Interviewer: We start with a 71-residue minibinder against a cyclodeaminase/cyclohydrolase family protein from Eubacteriaceae.

Target: MSEEKELIQRSCASFADILASKSAVPGGGGAAALVGALGSALGMMYLNLSIGKKKYAQHEADFQKKVEDLGAIKDELLSCVEEDAAAFRPLAKAYSMPKDTEVERERYRETLETALYTACGVPEKIMDLCEEALDAIEAVAGKGSELAKSDAAAAAMLCMAALNAAHLNVLINTTSMSNRVEAEAITDRCDSKLMRNNIKASELIDELRDEIRQSK

Starting binder: RRRSRLGSSEEDERRRRARNVLRLEQLDYLEQQAAARGGPSKEMKAAARSILDEGGDNPEIAERARRILAA

Predicted structure:
Amino acid sequence: MSEEKELIQRSCASFADILASKSAVPGGGGAAALVGALGSALGMMYLNLSIGKKKYAQHEADFQKKVEDLGAIKDELLSCVEEDAAAFRPLAKAYSMPKDTEVERERYRETLETALYTACGVPEKIMDLCEEALDAIEAVAGKGSELAKSDAAAAAMLCMAALNAAHLNVLINTTSMSNRVEAEAITDRCDSKLMRNNIKASELIDELRDEIRQSK
Amino acid sequence: RRRSRLGSSEEDERRRRARNVLRLEQLDYLEQQAAARGGPSKEMKAAARSILDEGGDNPEIAERARRILAA
């Protein structure tokens, strides 16, 4: 590994430069995790601009809880950047294993299958966290600051984008797995999660966009 | 990857049934959301089309997916 410090401790510019390079990490999974964390942070910003205002006092307790929830989600998504990078190492090792004899090919297939199954865990976790963030944003969007409504919509957009990007990483791993029963089980549950969250997020975003267009 | 239905093993048939259960659950969700909304959204119709393409050889799946698409 060529990095001298954790990926999330780098400047945004440095992270983007490494992502754009030939470096093995961060990759699309790390990018998805970071986008999801930024989406969660936008949800927190919306709530923080709504808390402590007399106009929204009836929602104060719910807003405080959702800020805490989104904060935990944001921190877990930031941790997924390194988790995604760490999950890549066993895959890289498996792909470089010798394959010249049948014994070596069998060992390669077994090692690769284990690495692929393990690697599915991180993108699925990113999908789960983005779903939780979308649920939190949906529960409070439209109830708070009118000035920050676009930030609530952007929060939903980024969490939806992150969830979709993480789903692609699930598919890349499951299409390579030999155990088709397990691969299809993972794919099917993640496809269902994708469908439900795309519907939820799209409707929320459209509603908020319409409200912004109609504002005075 | 998947063998044809004419030559499918008992294991292949069990996996197909399991996926169809999932598709029926997805249709339950879509119908529930469309009803709450007063009709299916563009995104719900896209999901129904995908379900039809993948599981449309099951008559119940095909009928329910097409109903969403036609709404």

How does the binder sit?

Designer: Two of its helices lie against a helical stretch of the target. On the first, Arg15 and Arg19 form salt bridges with target Glu184, Tyr29 rests against target Met195 and Arg196, and Arg37 pairs with target Glu203. The second covers target Met195, Asn198 and Ile199. All structures and outcomes here are computed, with nothing measured in a lab.

Interviewer: Each step changes the best binder so far, the template. Does Tyr29 to Ile enhance binding?

Designer: No, it reduces predicted binding. Tyrosine lies against target Met195 and Arg196, whereas the variant cannot be placed reliably. A shorter, branched side chain may be unable to cover that surface.

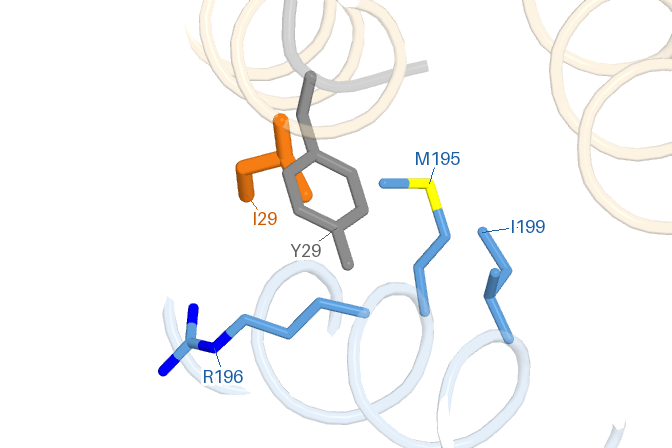
Binder Tyr29 to Ile, with the old side chain gray, the new one orange, and target Met195, Arg196 and Ile199 blue. These views use one predicted model apiece and draw its polar contacts as dashes; some don't hold up in repeat predictions, and the text doesn't count them.

Interviewer: What is expected of Met44 to Tyr?

Designer: Binding is likely impaired. This second-helix methionine touches target Ile199, and no dependable arrangement emerges with tyrosine. Perhaps a rigid ring fits poorly where a flexible chain can adapt.

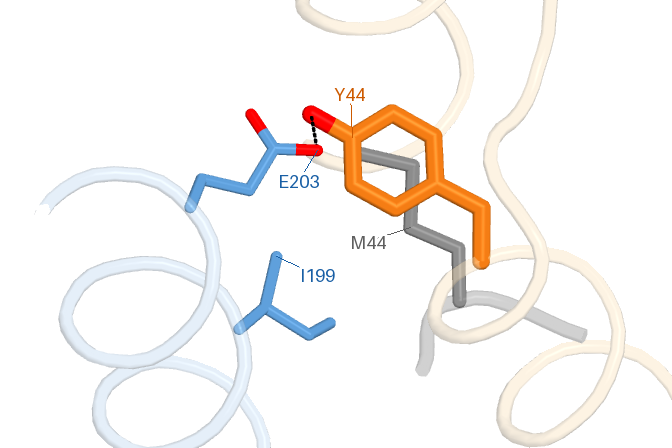
Binder Met44 to Tyr, with target Ile199 and Glu203.

Interviewer: Does Leu22 to Tyr strengthen or weaken the complex?

Designer: Neither, as modelled. From the first helix, tyrosine keeps leucine's contact with target Asp188 and adds Arg189. Binder Gln26 loses its hydrogen bond to target Ser192, which may offset the gain.

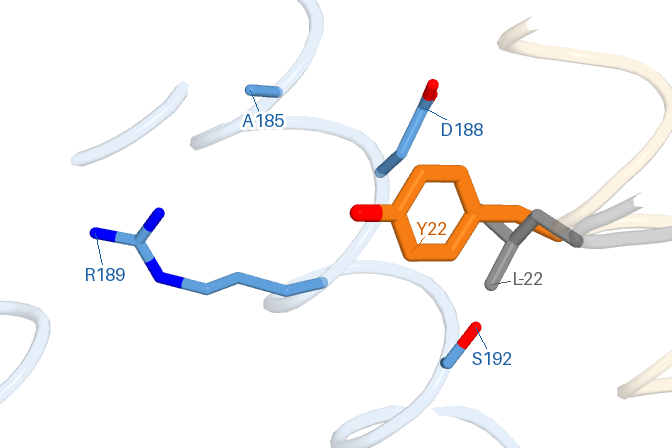
Binder Leu22 to Tyr, with target Asp188, Arg189 and Ser192.

Interviewer: Is Glu43 to Val likely to strengthen binding?

Designer: No, it is predicted to be neutral. At this second-helix position, both side chains touch target Asn198 and Ile199, so valine reaches nothing new.

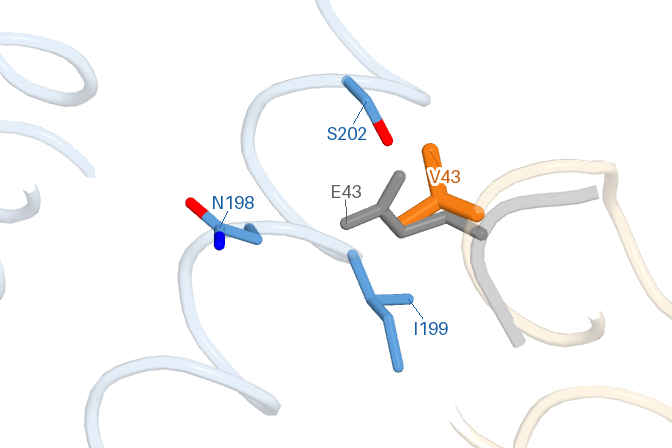
Binder Glu43 to Val, with target Asn198, Ile199 and Ser202.

Interviewer: Would a variant combining Gln26 to Ser, Tyr29 to His and Glu43 to Val outcompete the template?

Designer: No, it would be expected to lose. Its placement is uncertain, whereas the template's Gln26 and Tyr29 together engage target Ser192, Met195 and Arg196. Since Val43 alone is neutral, suspicion falls on the other two replacements, but neither is isolated.

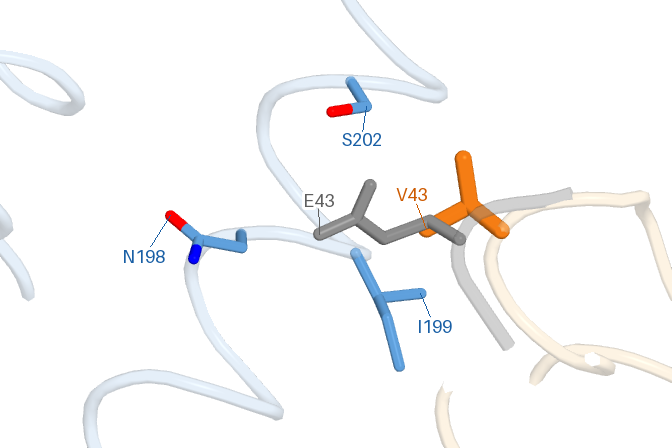
Binder Glu43 to Val within the combination, with target Asn198, Ile199 and Ser202.

Interviewer: Does Gln33 to Arg enhance binding?

Designer: Yes, predicted binding improves, and Arg33 enters the template. Glutamine at this first-helix position has no steady partner. The longer, positive arginine forms salt bridges with target Glu138 and Glu203 and lies along Lys200. Nearby, binder Arg37 loses its bridge to target Glu203, and binder Glu43 now sits close to the like charge of target Asp206.

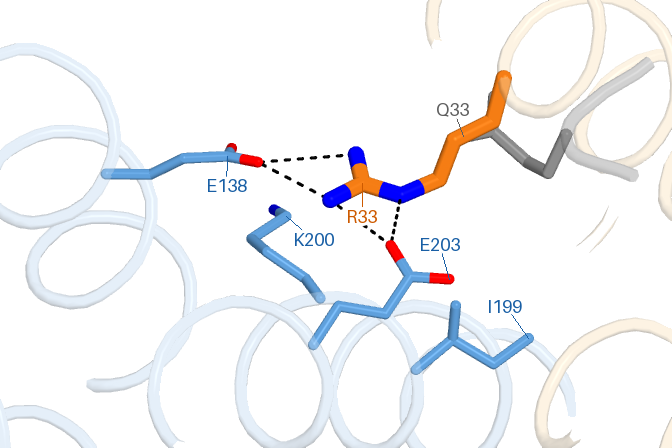
Binder Gln33 to Arg, with target Glu138, Lys200 and Glu203.

Interviewer: What is the outlook for Arg15 to Val, Tyr29 to Glu and Arg37 to Asn together?

Designer: Binding is predicted to be greatly impaired. The variant gives up the side chains that pair with target Glu184, lean on Arg196 and graze Glu203, and it has no clear placement. Added negative charge may suit this acidic surface poorly, though the blame cannot be apportioned.

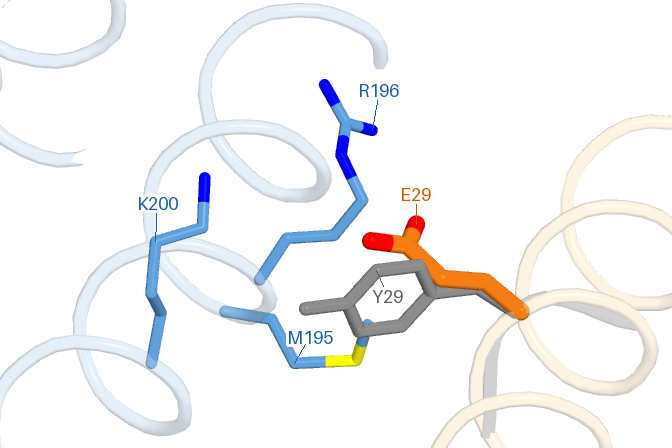
Binder Tyr29 to Glu, laid onto the template's pose, with target Met195, Arg196 and Lys200.

Interviewer: Does Glu43 to Tyr strengthen or weaken the complex?

Designer: It strengthens it greatly in the prediction, so Tyr43 is carried forward. Glutamate touches target Ile199 and Ser202 but faces the negative Glu203 and Asp206. Tyrosine contacts all four and hydrogen-bonds to Asp206, plausibly exchanging repulsion for a close fit.

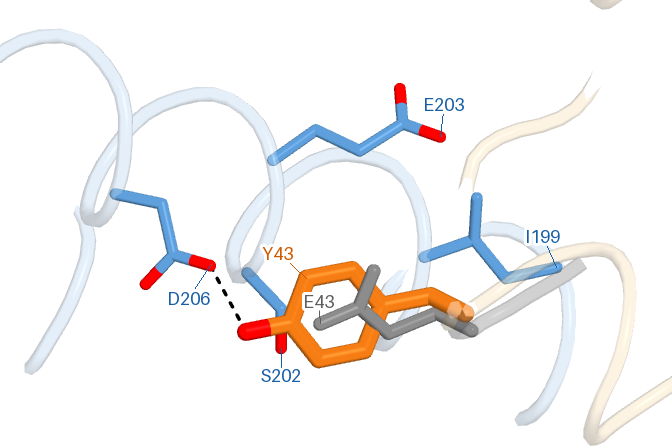
Binder Glu43 to Tyr, with target Ile199, Ser202, Glu203 and Asp206.

Interviewer: Is Tyr29 to Trp likely to strengthen binding?

Designer: Yes, that is the prediction, and Trp29 joins the template. Tyrosine by now touches only target Arg196, while tryptophan spans Met195, Arg196, Ile199 and Lys200. Its broader ring probably suits the hydrophobic side chains and the carbon stems of the charged ones. Binder Leu30 also regains target Met195.

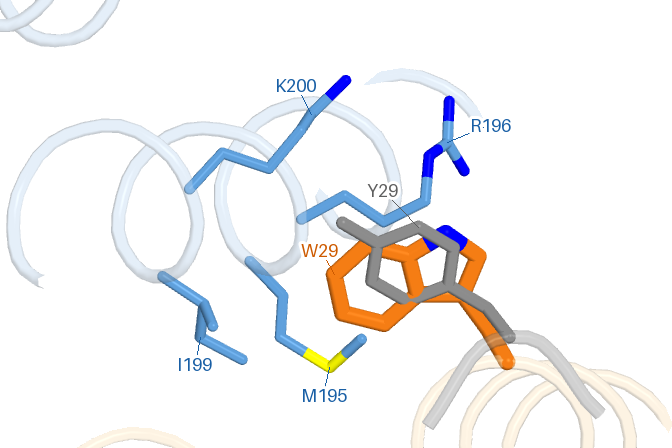
Binder Tyr29 to Trp, with target Met195, Arg196, Ile199 and Lys200.

Interviewer: Would changing Tyr43 to Glu let the variant outcompete this template?

Designer: No, it is expected to lose. The hydrogen bond to target Asp206 disappears, and a negative charge returns beside that residue and target Glu203.

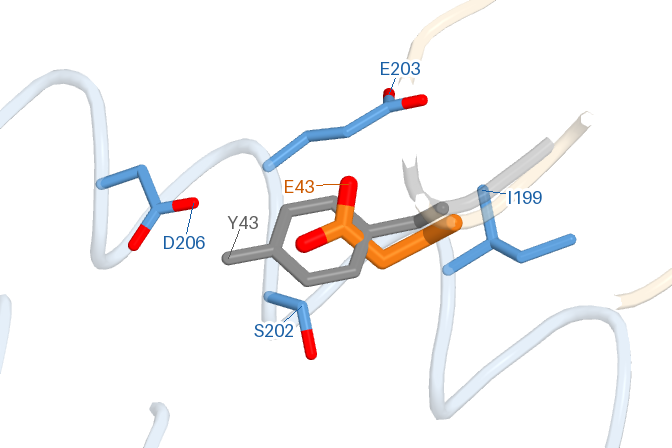
Binder Tyr43 to Glu, with target Ile199, Ser202, Glu203 and Asp206.

Interviewer: Does Ala47 to Leu enhance binding?

Designer: No, computed binding falls. On the second helix, leucine keeps alanine's contact with target Met195 and adds Ile199. However, binder Gln26 and Trp29 both lose target Met195, and the hydrogen bond to target Ser192 goes. The extra bulk seems to disturb its neighbours.

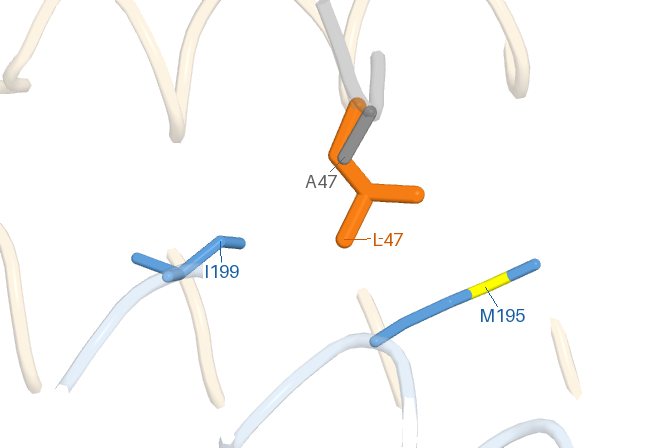
Binder Ala47 to Leu, with target Met195 and Ile199.

Interviewer: What should we expect from Gln26 to Met?

Designer: Binding is expected to match the template's. Methionine trades the hydrogen bond to target Ser192 for packing across Ser192, Met195 and Arg196. Target Met195 gains binder Ile51 but loses binder Trp29 and Leu30, so the changes may cancel.

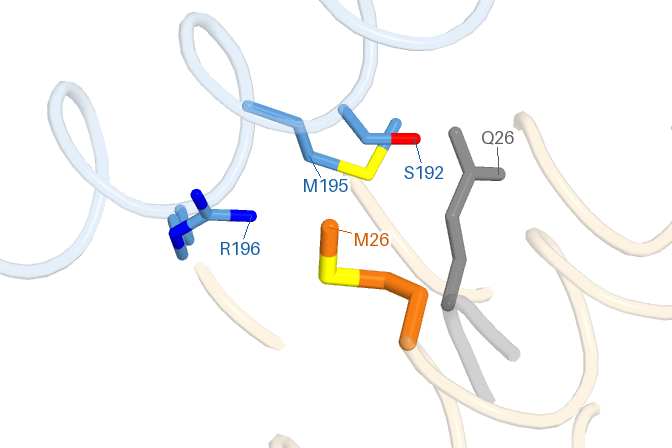
Binder Gln26 to Met, with target Ser192, Met195 and Arg196.

Interviewer: Does Tyr43 to Val strengthen or weaken the complex?

Designer: It weakens the modelled complex. Valine retains target Ile199, Ser202 and Glu203 but loses both packing and hydrogen bonding with Asp206. This suggests that tyrosine offers more than the absence of a negative charge.

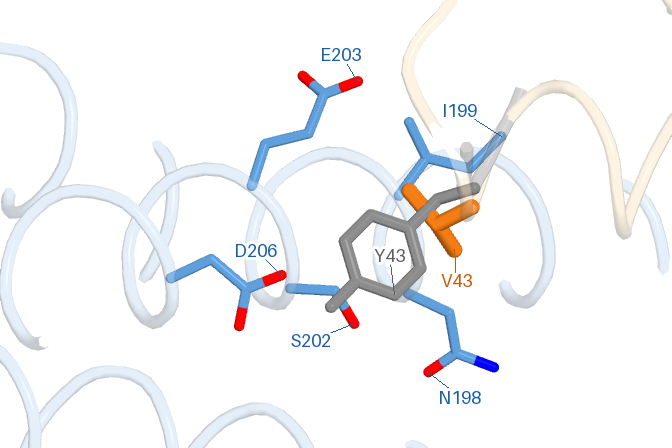
Binder Tyr43 to Val, with target Ile199, Ser202, Glu203 and Asp206.

Interviewer: Is Gln26 to Leu likely to tighten binding?

Designer: No, the prediction is neutral. Like methionine, leucine touches target Ser192, Met195 and Arg196 without the hydrogen bond, and contacts around Met195 shift similarly. The template keeps Gln26.

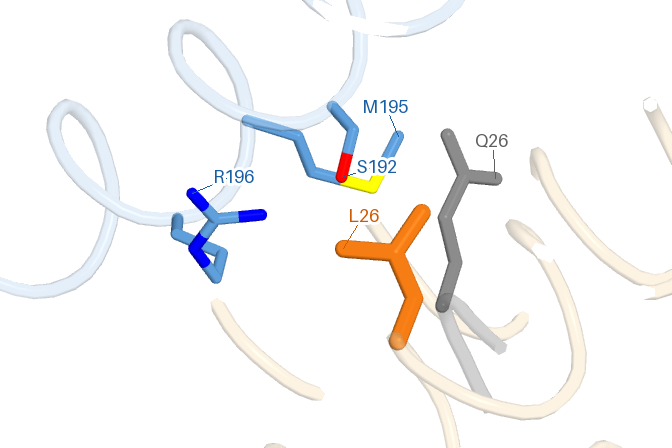
Binder Gln26 to Leu, with target Ser192, Met195 and Arg196.

Interviewer: Would the Leu22 to Glu variant outcompete the template?

Designer: Plausibly not; they are evenly matched in the prediction, and Leu22 stays. Glutamate still touches target Asp188 and adds a hydrogen bond to Ser192, a gain perhaps offset by placing two acids together.

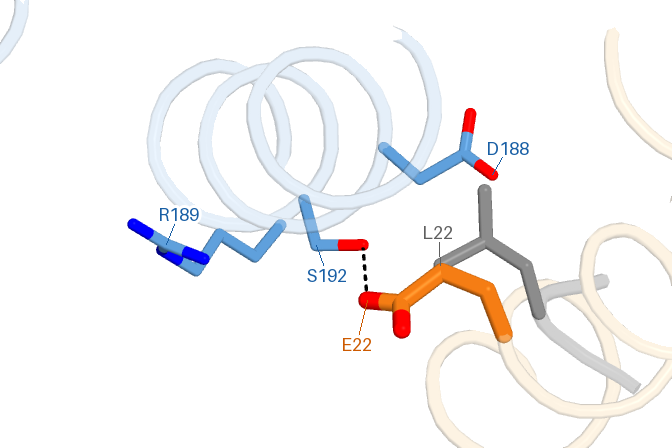
Binder Leu22 to Glu, with target Asp188, Arg189 and Ser192.

Interviewer: Does combining Glu11 to Trp, Arg19 to Leu and Arg37 to Lys enhance binding?

Designer: Yes, predicted binding improves, and all three first-helix replacements are kept. Trp11 rests on target Arg180 and Val181, where glutamate has no steady contact. Leu19, like the arginine, only brushes target Asp188. Lys37 exchanges a glancing contact with target Glu203 for a salt bridge to Glu207. Binder Arg14 and Arg15 also gain bridges to target Glu184 and Asp188, respectively. This step cannot show which replacement deserves the credit.

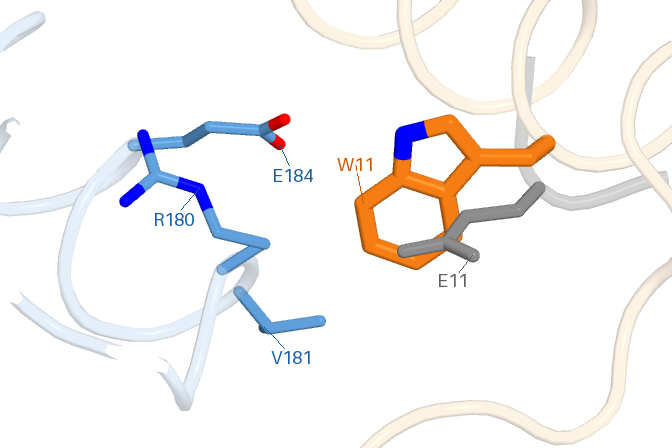
Binder Glu11 to Trp, with target Arg180, Val181 and Glu184.

Interviewer: Which design ranks highest overall?

Designer: The one carrying Trp11, Leu19, Trp29, Arg33, Lys37 and Tyr43. Its predicted binding is far better than the start's, and its interface is modelled with confidence.

Its sequence: RRRSRLGSSEWDERRRRALNVLRLEQLDWLEQRAAAKGGPSKYMKAAARSILDEGGDNPEIAERARRILAA

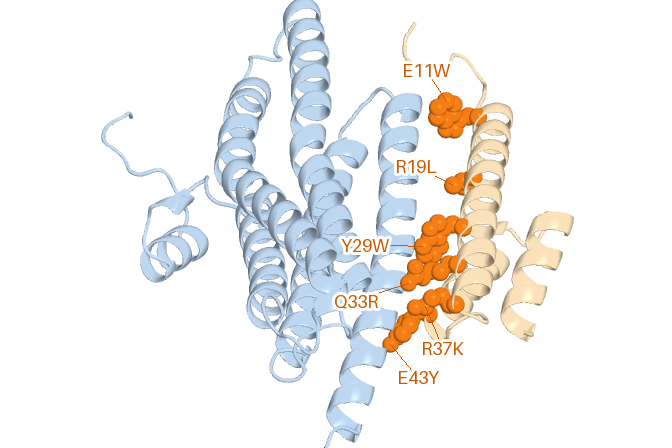
The whole final complex, with the target pale blue, the binder pale orange and side chains that differ from the start as orange spheres.

Interviewer: What does this target want from a binder?

Designer: The predictions favor a broad aromatic at binder position 29, over target Met195, Arg196, Ile199 and Lys200; arginine at binder 33, between target Glu138 and Glu203; and tyrosine at binder 43, reaching target Asp206. Trp11 and positive side chains at binder 14, 15 and 37 extend the interface, though their separate contributions are untested. Binder 22 and 26 accept the single replacements tried, without gain. The predictions argue against glutamate or valine in place of Tyr43, isoleucine at 29, tyrosine at 44 and leucine's bulk at 47.